Substitutions in a minibinder against type III restriction endonuclease subunit R

The site on type III restriction endonuclease subunit R poses a problem of mixed chemistry. Aromatic and aliphatic side chains lie beside charged groups and exposed loop backbone, so a binder has to cover nonpolar surface without leaving polar groups stripped of water and unpaired. All structures and binding effects described here come from computation, not measurement.

Target sequence: MVVDSKWEYLEAKTINDSKFVKSFVKNDHLNFVIYYNYQGVVRRFFPDFICKLTNGEYLVIETKGQDNEQNRTKRAYLDEWCRAVNEHGGFGKWKWAVSFDPNDLQKIIQDKYNEE

Starting binder, 93 residues: SKKRRLQLPAATVLLILLAIILIEMKGVSKADKDRISDRVSEAMALANNPNAPIKDVFDAVESVIDDRSKAAKTEEAKEELEKLKKLLEEARQ

The two are predicted to dock like this:
């Protein structure tokens, strides 16, 4: 059994149990995709969770928090995606976060909830 | 400085609308939830198909919004779904 499946379960449970999350979906059948360019190749990035917070904002969560150049590139494109959506307007306020393990996830959600 | 107004690609708008529909399923019966989720998945697949005519993708998303609207049980939910339909039509223009 891969240990990562236990972490994915704990991540979903943490999100489901958070008092800051109104509802959420796992992006395992949704095909919600962000395109990014890395090393000259257009690639696809599927964030792991999309949440609606109790303040009405949306939070996109990536749970593979490894700090490498490819993941920093994905995050830069995710950030620009959120900025573009917010600048267009009409879709609510969209934010993103990275979780490095489930134990940090509740605090990450709270911090993003309170972020201006 | 750089132009501040950004225009979203149509595909981005369509994926956002479908994601919001899936997230906003509180109060929907399990049967309707499962059915609408399947229709969202089909529309997402169409939106990600580079050979699909964009009109067909817009029509599919509109059909999903209409179906979700029929499953809505409160006036608040219906009003929110009308806002999504308006956003869809603005993007279609």
């Amino acid at each position: 059994m891969v240990v990562d499946s236990k972490w994915e379960y704990l991540e979903a449970k943490t999100i489901n149990d958070s008092k800051f999350v109104k509802s959420f979906v796992k992006n395992d059948h949704l095909n919600f995709v962000i395109y990014y360019n890395y090393q000259g190749v257009v690639r696809r990035f599927f964030p792991d969770f999309i949440c609606k917070l109790t303040n009405g904002e949306y939070l996109v969560i990536e749970t593979k928090g490894q700090d490498n150049e490819q993941n920093r590139t994905k995050r830069a494109y995710l950030d620009e995606w959120c900025r573009a959506v917010n600048e267009h307007g009409g879709f609510g306020k969209w934010k993103w976060a990275v979780s490095f393990d489930p134990n940090d996830l509740q605090k990450i959600i709270q911090d993003k909830y309170n972020e201006e | 400085s750089k132009k501040r107004r950004l225009q979203l690609p149509a595909a981005t708008v369509l994926l956002i609308l479908l994601a919001i529909i899936l997230i906003e399923m509180k109060g929907v019966s399990k049967a309707d939830k499962d059915r609408i989720s399947d229709r969202v998945s089909e529309a997402m697949a169409l939106a990600n198909n580079p050979n699909a005519p964009i009109k067909d993708v817009f029509d599919a998303v509109e059909s999903v919004i209409d179906d979700r609207s029929k499953a809505a049980k409160t006036e608040e939910a219906k009003e929110e779904l009308e806002k999504l339909k308006k956003l869809l039509e603005e993007a279609r223009q």

At the start, binder helix 1 runs across the target's nonpolar surface, including W81, V85, F91 and W94. Helix 2 meets the target loop around L30 and N31, and helix 4 reaches target G90 and F91. Every substitution is in the binder, and each mutant is built from and compared with the baseline, the best design so far.

The first mutant combines T to P at position 12, I to L at 16, L to A at 22 and L to I at 87. The original residues contact, respectively, target W81; W81, V85, F91 and W94; L30; and G90 and F91. The binder with these substitutions is predicted to underperform the baseline. Positions 16 and 22 keep their partners, but P12 loses target W81 and I87 loses target G90. Proline may disturb helix 1, although its effect is not isolated.

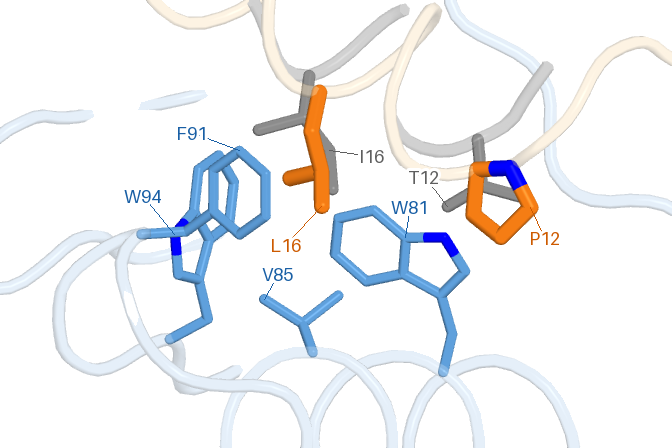
I to L at position 16 and T to P at 12, with old side chains gray, new ones orange, and target W81, V85, F91 and W94 blue. These views use one predicted model apiece and draw its polar contacts as dashes; a bond that most other predictions lack is treated as absent in the text.

I to L at position 36 alters a helix 2 residue with no stable target contact. This variant keeps its predicted affinity. Leucine also stays off the target, and the two isomers probably serve the fold similarly.

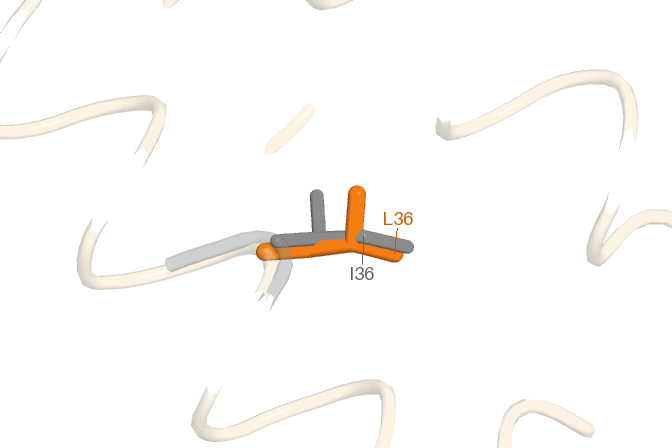
I to L at position 36, with no target residue near enough to draw.

E to M at position 24 replaces a helix 1 glutamate that forms a salt bridge with target K52 and a hydrogen bond with target Y58. Computed affinity turns out far lower. Methionine makes no lasting contact, which suggests that its uncharged side chain cannot stand in for the polar interactions of the carboxylate.

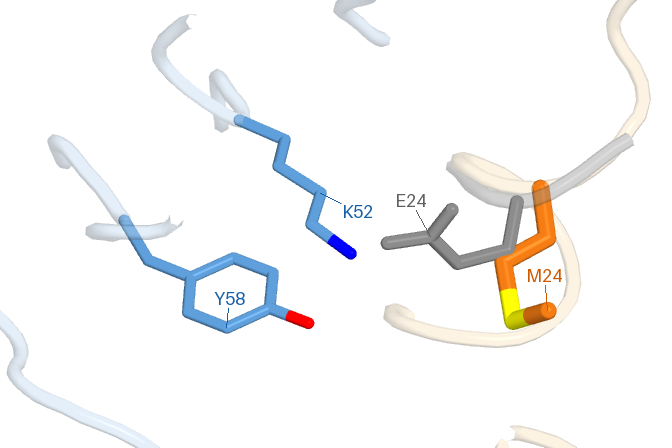
E to M at position 24, with target K52 and Y58.

N to K at position 51 changes a loop residue that does not engage the target. In predicted standing, this mutant matches the baseline. Lysine finds no partner either, so the added charge probably faces solvent.

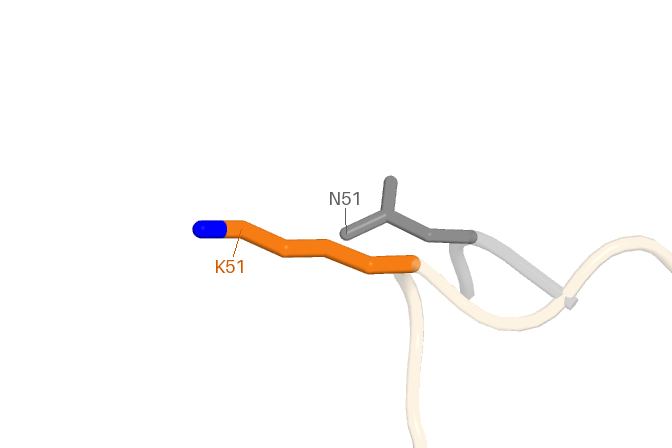
N to K at position 51, with no target residue in drawing range.

The next mutant carries V to L at position 40, S to N at 41, R to M at 68 and L to Q at 87. Binder V40 and S41 graze target L30 and H29, respectively, binder R68 is off the interface, and binder L87 rests on target G90 and F91. Versus the baseline, this variant is predicted to be the stronger binder, and all four substitutions are carried forward. The new residues make much the same contacts, but the binder shifts on the target. Its A10, T12 and V13 gain target F91, F32 and W81, respectively, while its L8 leaves target A84, V85 and H88. The reseating of helix 1 may explain the gain, but no single substitution can be credited.

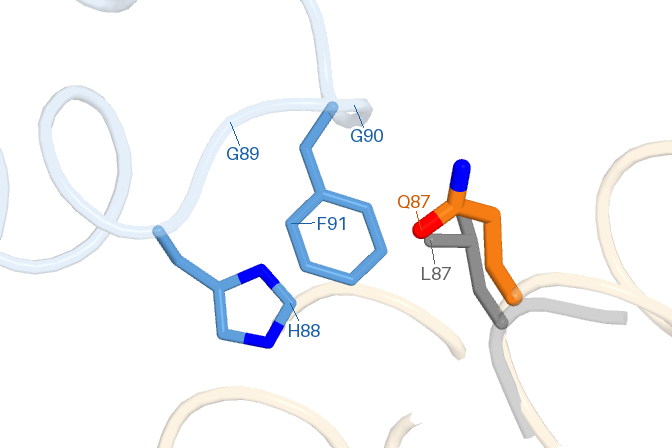
L to Q at position 87, with target H88, G89, G90 and F91.

V to L at position 13 comes with L to S at 17, E to Y at 24 and N to V at 41. Binder V13 sits among target W81, V85, F91 and W94, and binder L17 against target Y58, F91 and W94. Binder E24 now pairs with target S23 and K52, while binder N41 skims target H29 and L30. The variant loses heavily on predicted affinity. L13 keeps its partners, but S17 only brushes target Y58, and Y24 gives up the salt bridge while bonding to the backbone of target F24. Lost packing at 17 and altered polar contacts at 24 may both contribute.

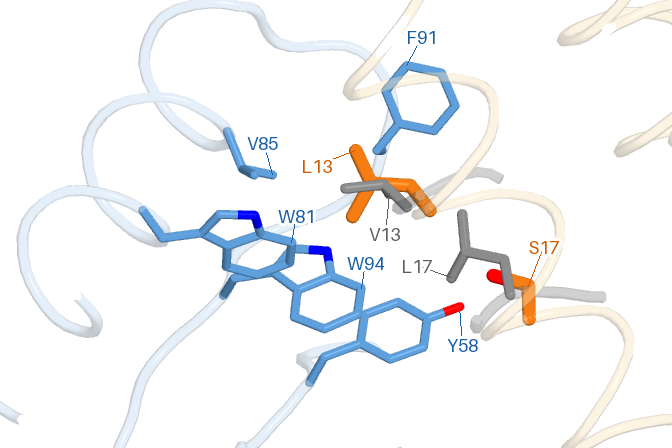
V to L at position 13 and L to S at 17, with target Y58, W81, V85, F91 and W94.

P to L at position 9 replaces a helix 1 proline that has no stable target contact. The binder with this substitution is predicted to outbind the baseline and takes its place. Leucine lies against target W81, A84 and V85, partly recovering the surface that binder L8 covers in the starting design. Binder Q87 also gains a hydrogen bond to the backbone of target G90. The likely benefit is extra buried nonpolar surface, perhaps helped by leucine's preference for helices.

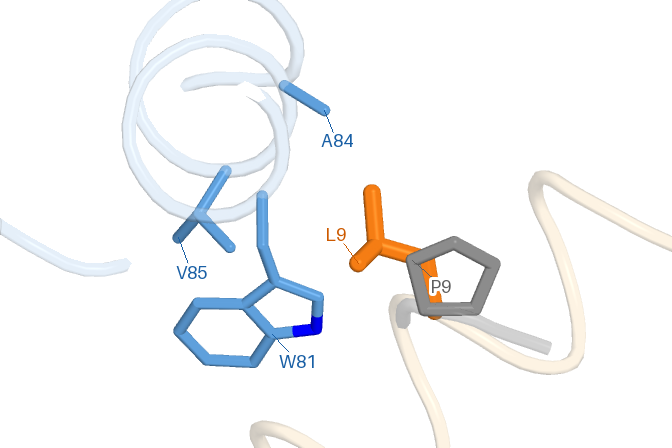
P to L at position 9, with target W81, A84 and V85.

I to D at position 23 changes a helix 1 residue that is well packed in the starting design but now only grazes target F24 and V25. This variant keeps its modelled affinity. Aspartate makes the same glancing contacts and probably remains hydrated enough to carry a charge at little cost.

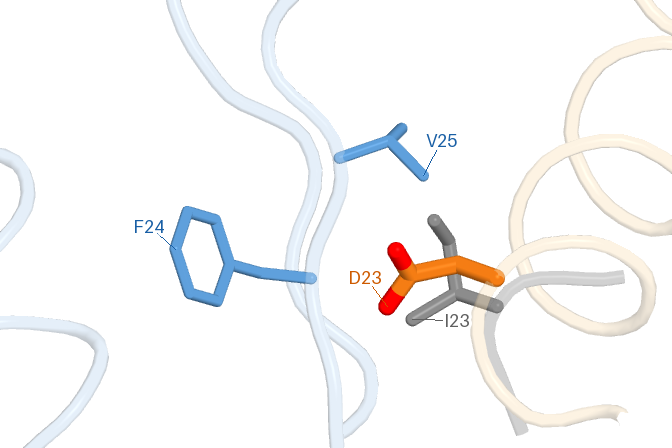
I to D at position 23, with target F24 and V25.

I to L at position 20 alters a helix 1 side chain lying against target V25, K52 and Y58. Predicted affinity turns out essentially unchanged. Leucine contacts target F24, V25 and Y58, apparently an even trade. Binder E24 loses its salt bridge to target K52, so that interaction alone seems dispensable in this setting.

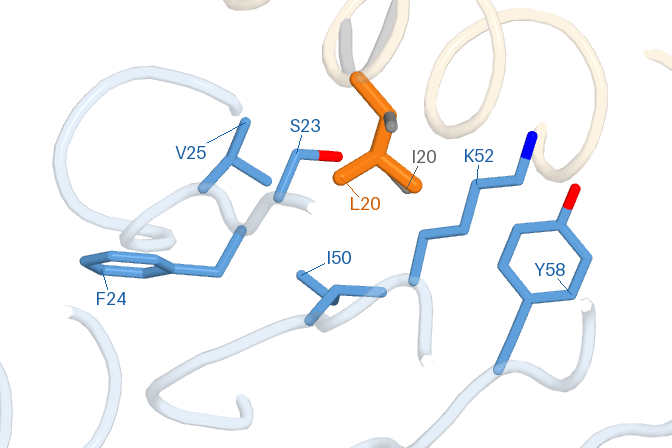
I to L at position 20, with target S23, F24, V25, I50, K52 and Y58.

I to Q at position 23 again replaces the isoleucine that skims target F24 and V25. The mutant's computed standing is level with the baseline. Glutamine settles against target V25, and binder D38 gains a hydrogen bond to target H29, but these contacts bring no evident benefit.

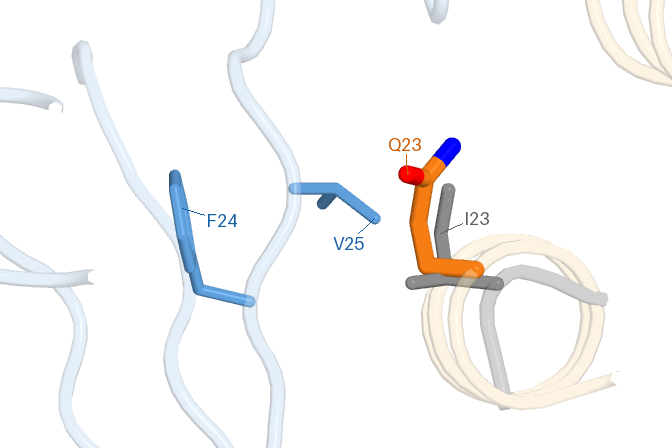
I to Q at position 23, with target F24 and V25.

I to R at position 16 changes a helix 1 residue in contact with target F32, I50, W81 and W94. Versus the baseline, this variant is expected to be much the weaker binder. Arginine loses target W94, binder T12 and M44 lose target F32, and binder N41 no longer rests on target H29. Placing a long, charged side chain in nonpolar surroundings probably carries a desolvation cost and disturbs nearby packing.

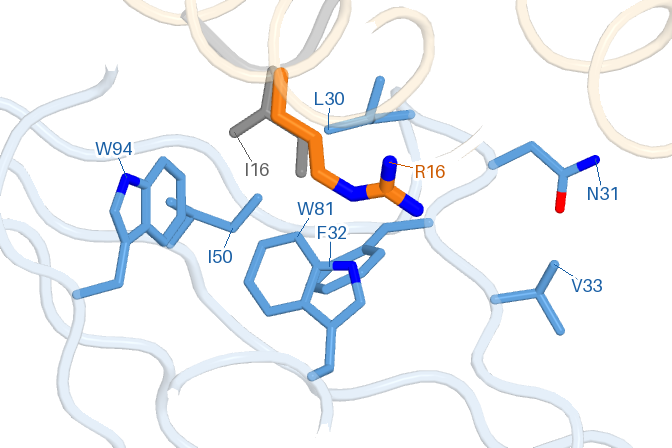
I to R at position 16, with target residues including F32, I50, W81 and W94.

Another mutant combines V to I at position 13, L to P at 14, L to G at 17 and N to H at 41. The old residues contact, in order, the target cluster of W81, V85, F91 and W94; target F91; target Y58 and W94; and target H29. The variant loses by a wide margin on computed affinity. I13 and P14 keep their partners, but G17 makes no lasting contact and H41 lacks asparagine's hydrogen bond to the target backbone. New salt bridges from binder E76 and E80 to target K22 evidently do not compensate. Proline and glycine may also destabilize helix 1.

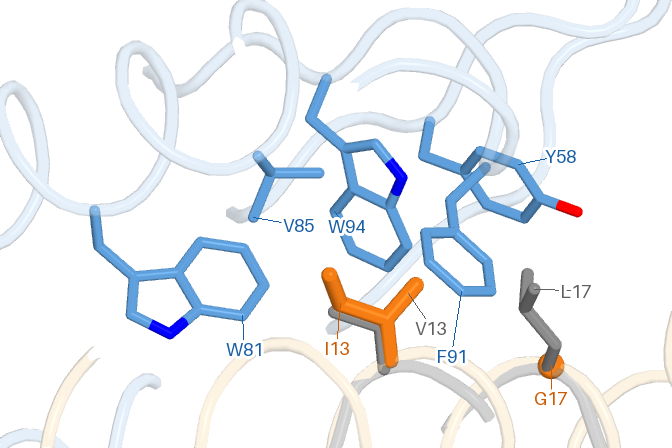
V to I at position 13 and L to G at 17, with target Y58, W81, V85, F91 and W94.

L to A at position 9 accompanies V to M at 13, N to Y at 41 and M to T at 44. Binder L9 and V13 cover the surface around target W81 and V85, binder N41 bonds to target H29, and binder M44 spans target L30, N31 and F32. The binder with these substitutions is predicted to underperform the baseline severely. M13 retains its neighbors, but A9 falls out of contact, Y41 loses the hydrogen bond and T44 reaches only target L30. The shorter side chains at 9 and 44 plausibly contribute by covering less surface.

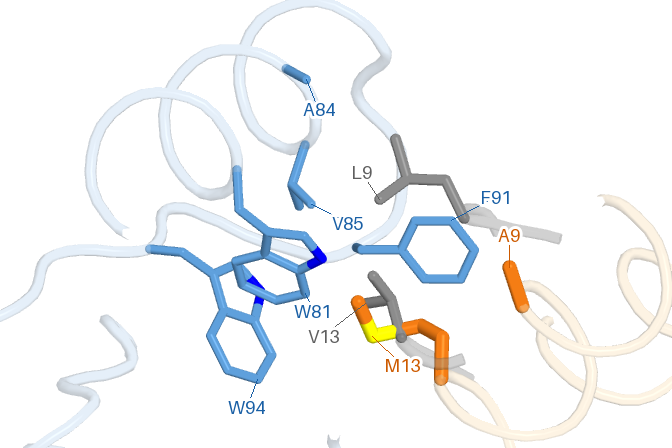
V to M at position 13 and L to A at 9, with target W81, A84, V85, F91 and W94.

I to M at position 16 replaces the isoleucine among target F32, I50, W81 and W94. This variant keeps its predicted affinity. Methionine holds the same partners, while binder L17 and A19 pick up target F91 and V25, respectively. Set beside arginine, it suggests that nonpolar character matters more here than exact shape.

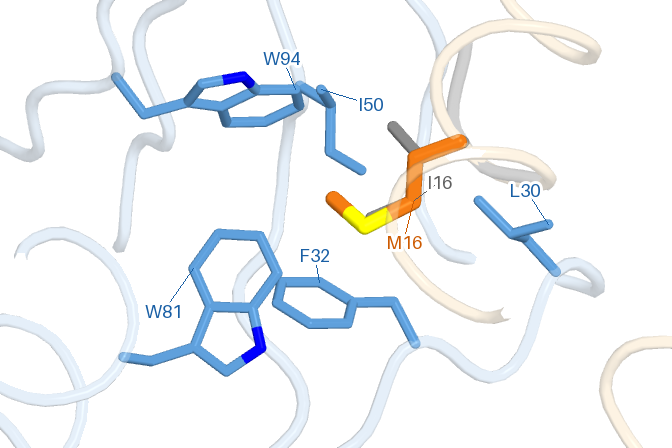
I to M at position 16, with target L30, F32, I50, W81 and W94.

The next mutant has L to N at position 17, I to V at 20, E to K at 24 and Q to F at 87. Binder L17 and I20 both lie against target Y58, binder E24 pairs with target S23 and K52, and binder Q87 meets target G90 and F91. Predicted affinity turns out far lower. The binder cannot be placed reliably, so no contacts explain the result. Repulsion between binder K24 and target K52 is one possibility, and reduced nonpolar packing is another.

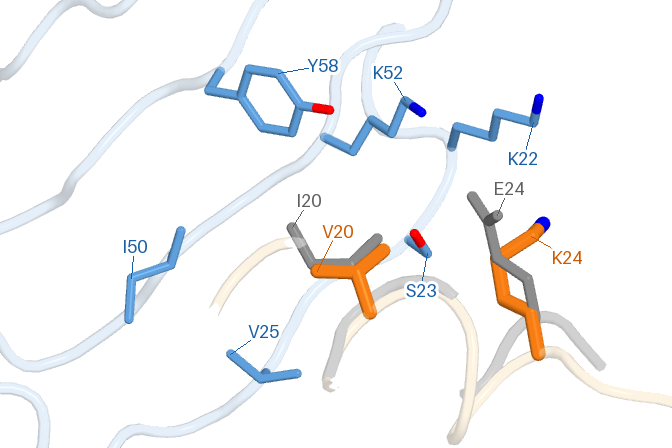
I to V at position 20 and E to K at 24, with target K22, S23, V25, I50, K52 and Y58.

Q to Y at position 87 changes the helix 4 residue that bonds to the backbone of target G90 and leans on target F91. In modelled standing, the mutant equals the baseline. Tyrosine preserves both interactions and adds packing against target G90, apparently doing much the same job as glutamine.

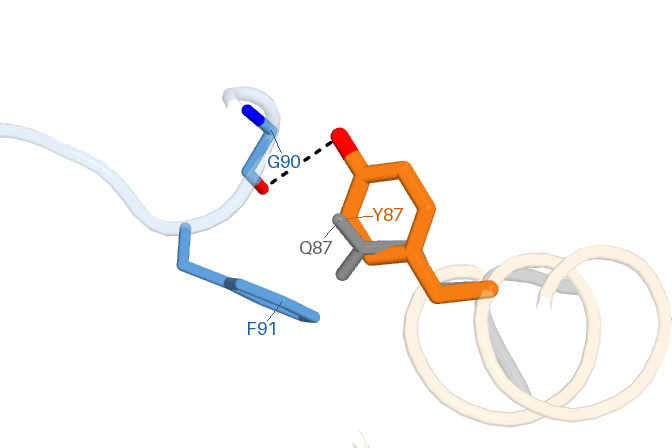
Q to Y at position 87, with target G90 and F91.

I to V at position 23 shortens the side chain that brushes target F24 and V25. Versus the baseline, this variant is predicted to bind about equally well. Valine touches the same residues just as lightly, consistent with a peripheral position.

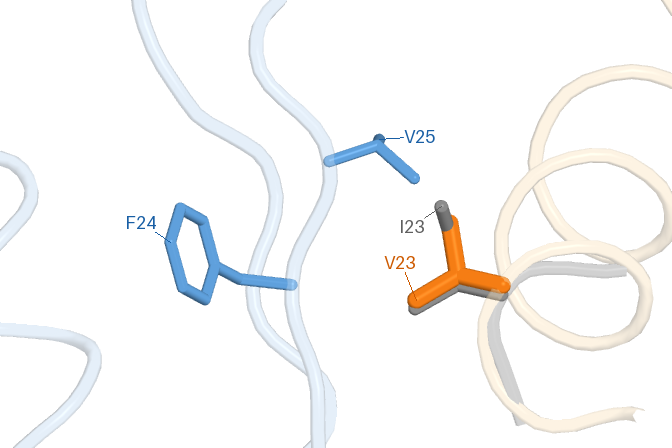
I to V at position 23, with target F24 and V25.

K to R at position 33 is joined by N to S at 41, F to L at 58 and Q to G at 87. Binder K33 and F58 are off the interface, while binder N41 and Q87 bond to the target backbone at H29 and G90, respectively. The variant ties on predicted affinity. G87 loses contact, but S41 keeps the backbone bond and adds one to target N31, and binder D38 bonds to target H29. Either these gains offset the loss or position 87 contributes little.

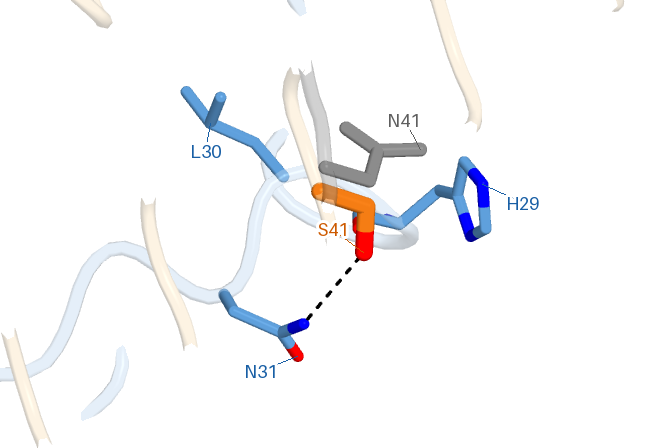
N to S at position 41, with target H29, L30 and N31.

Another mutant combines L to A at position 9, V to L at 13, E to S at 24 and N to V at 48. Binder L9 and V13 sit on the surface around target W81, binder E24 engages target S23 and K52, and binder N48 makes hydrogen bonds with target N31 and Y35. The binder with these substitutions is predicted to fall far short of the baseline. L13 keeps its partners, but A9 loses contact, and S24 and V48 merely graze target S23 and N31, respectively. The nonpolar and polar losses probably add up, although their shares are unknown.

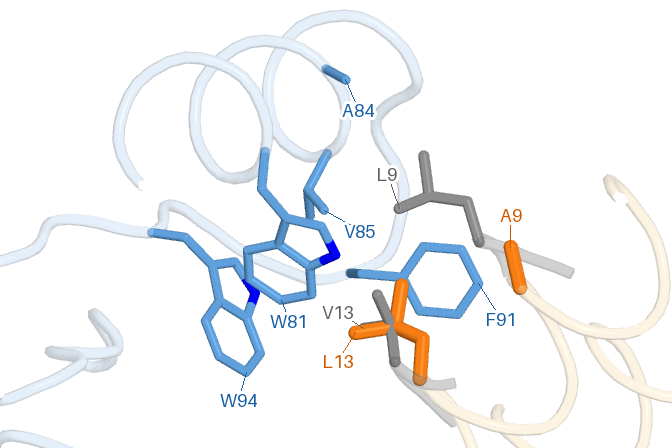
V to L at position 13 and L to A at 9, with target W81, A84, V85, F91 and W94.

The best design overall carries P to L at position 9, V to L at 40, S to N at 41, R to M at 68 and L to Q at 87. It is predicted to bind far better than the start, and its interface is modelled with confidence.

Final sequence: SKKRRLQLLAATVLLILLAIILIEMKGVSKADKDRISDRLNEAMALANNPNAPIKDVFDAVESVIDDMSKAAKTEEAKEELEKLKKQLEEARQ

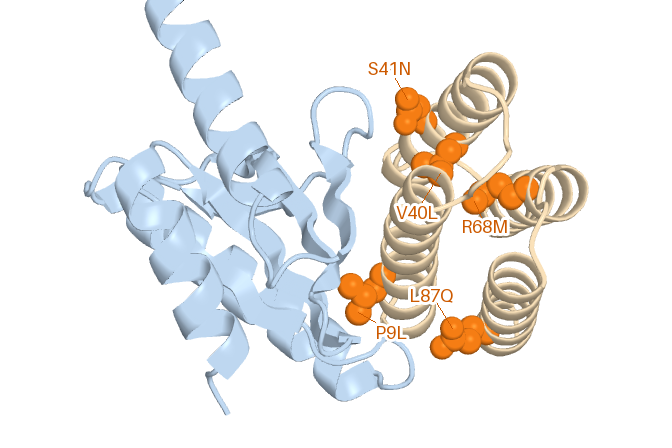
The whole final complex, with the target pale blue, the binder pale orange and side chains that differ from the start as orange spheres.

The predictions favor a binder whose helix 1 lays a continuous nonpolar face, at positions 9, 13, 16, 17 and 20, over the target surface around F32, Y58, W81, V85, F91 and W94. Leucine at 9 is the only gain traced to a single substitution. Position 16 accepts isoleucine or methionine, and position 20 isoleucine or leucine. Valine at 13 and leucine at 17 are the supported choices, although their alternatives appear only alongside other substitutions.

Around that face, the predictions favor glutamate at binder position 24, near target S23 and K52. On helix 2, the best design offers hydrogen-bonding residues at 41 and 48 and methionine at 44 to the target loop running from H29 to F32, though none is tested alone. Binder positions 23 and 87 are permissive. The changes to avoid are arginine at 16 and methionine in place of glutamate at 24. On the weaker evidence of combined substitutions, the predictions also disfavor other replacements at 24, proline or glycine within helix 1, and shorter side chains at 9, 17 and 44.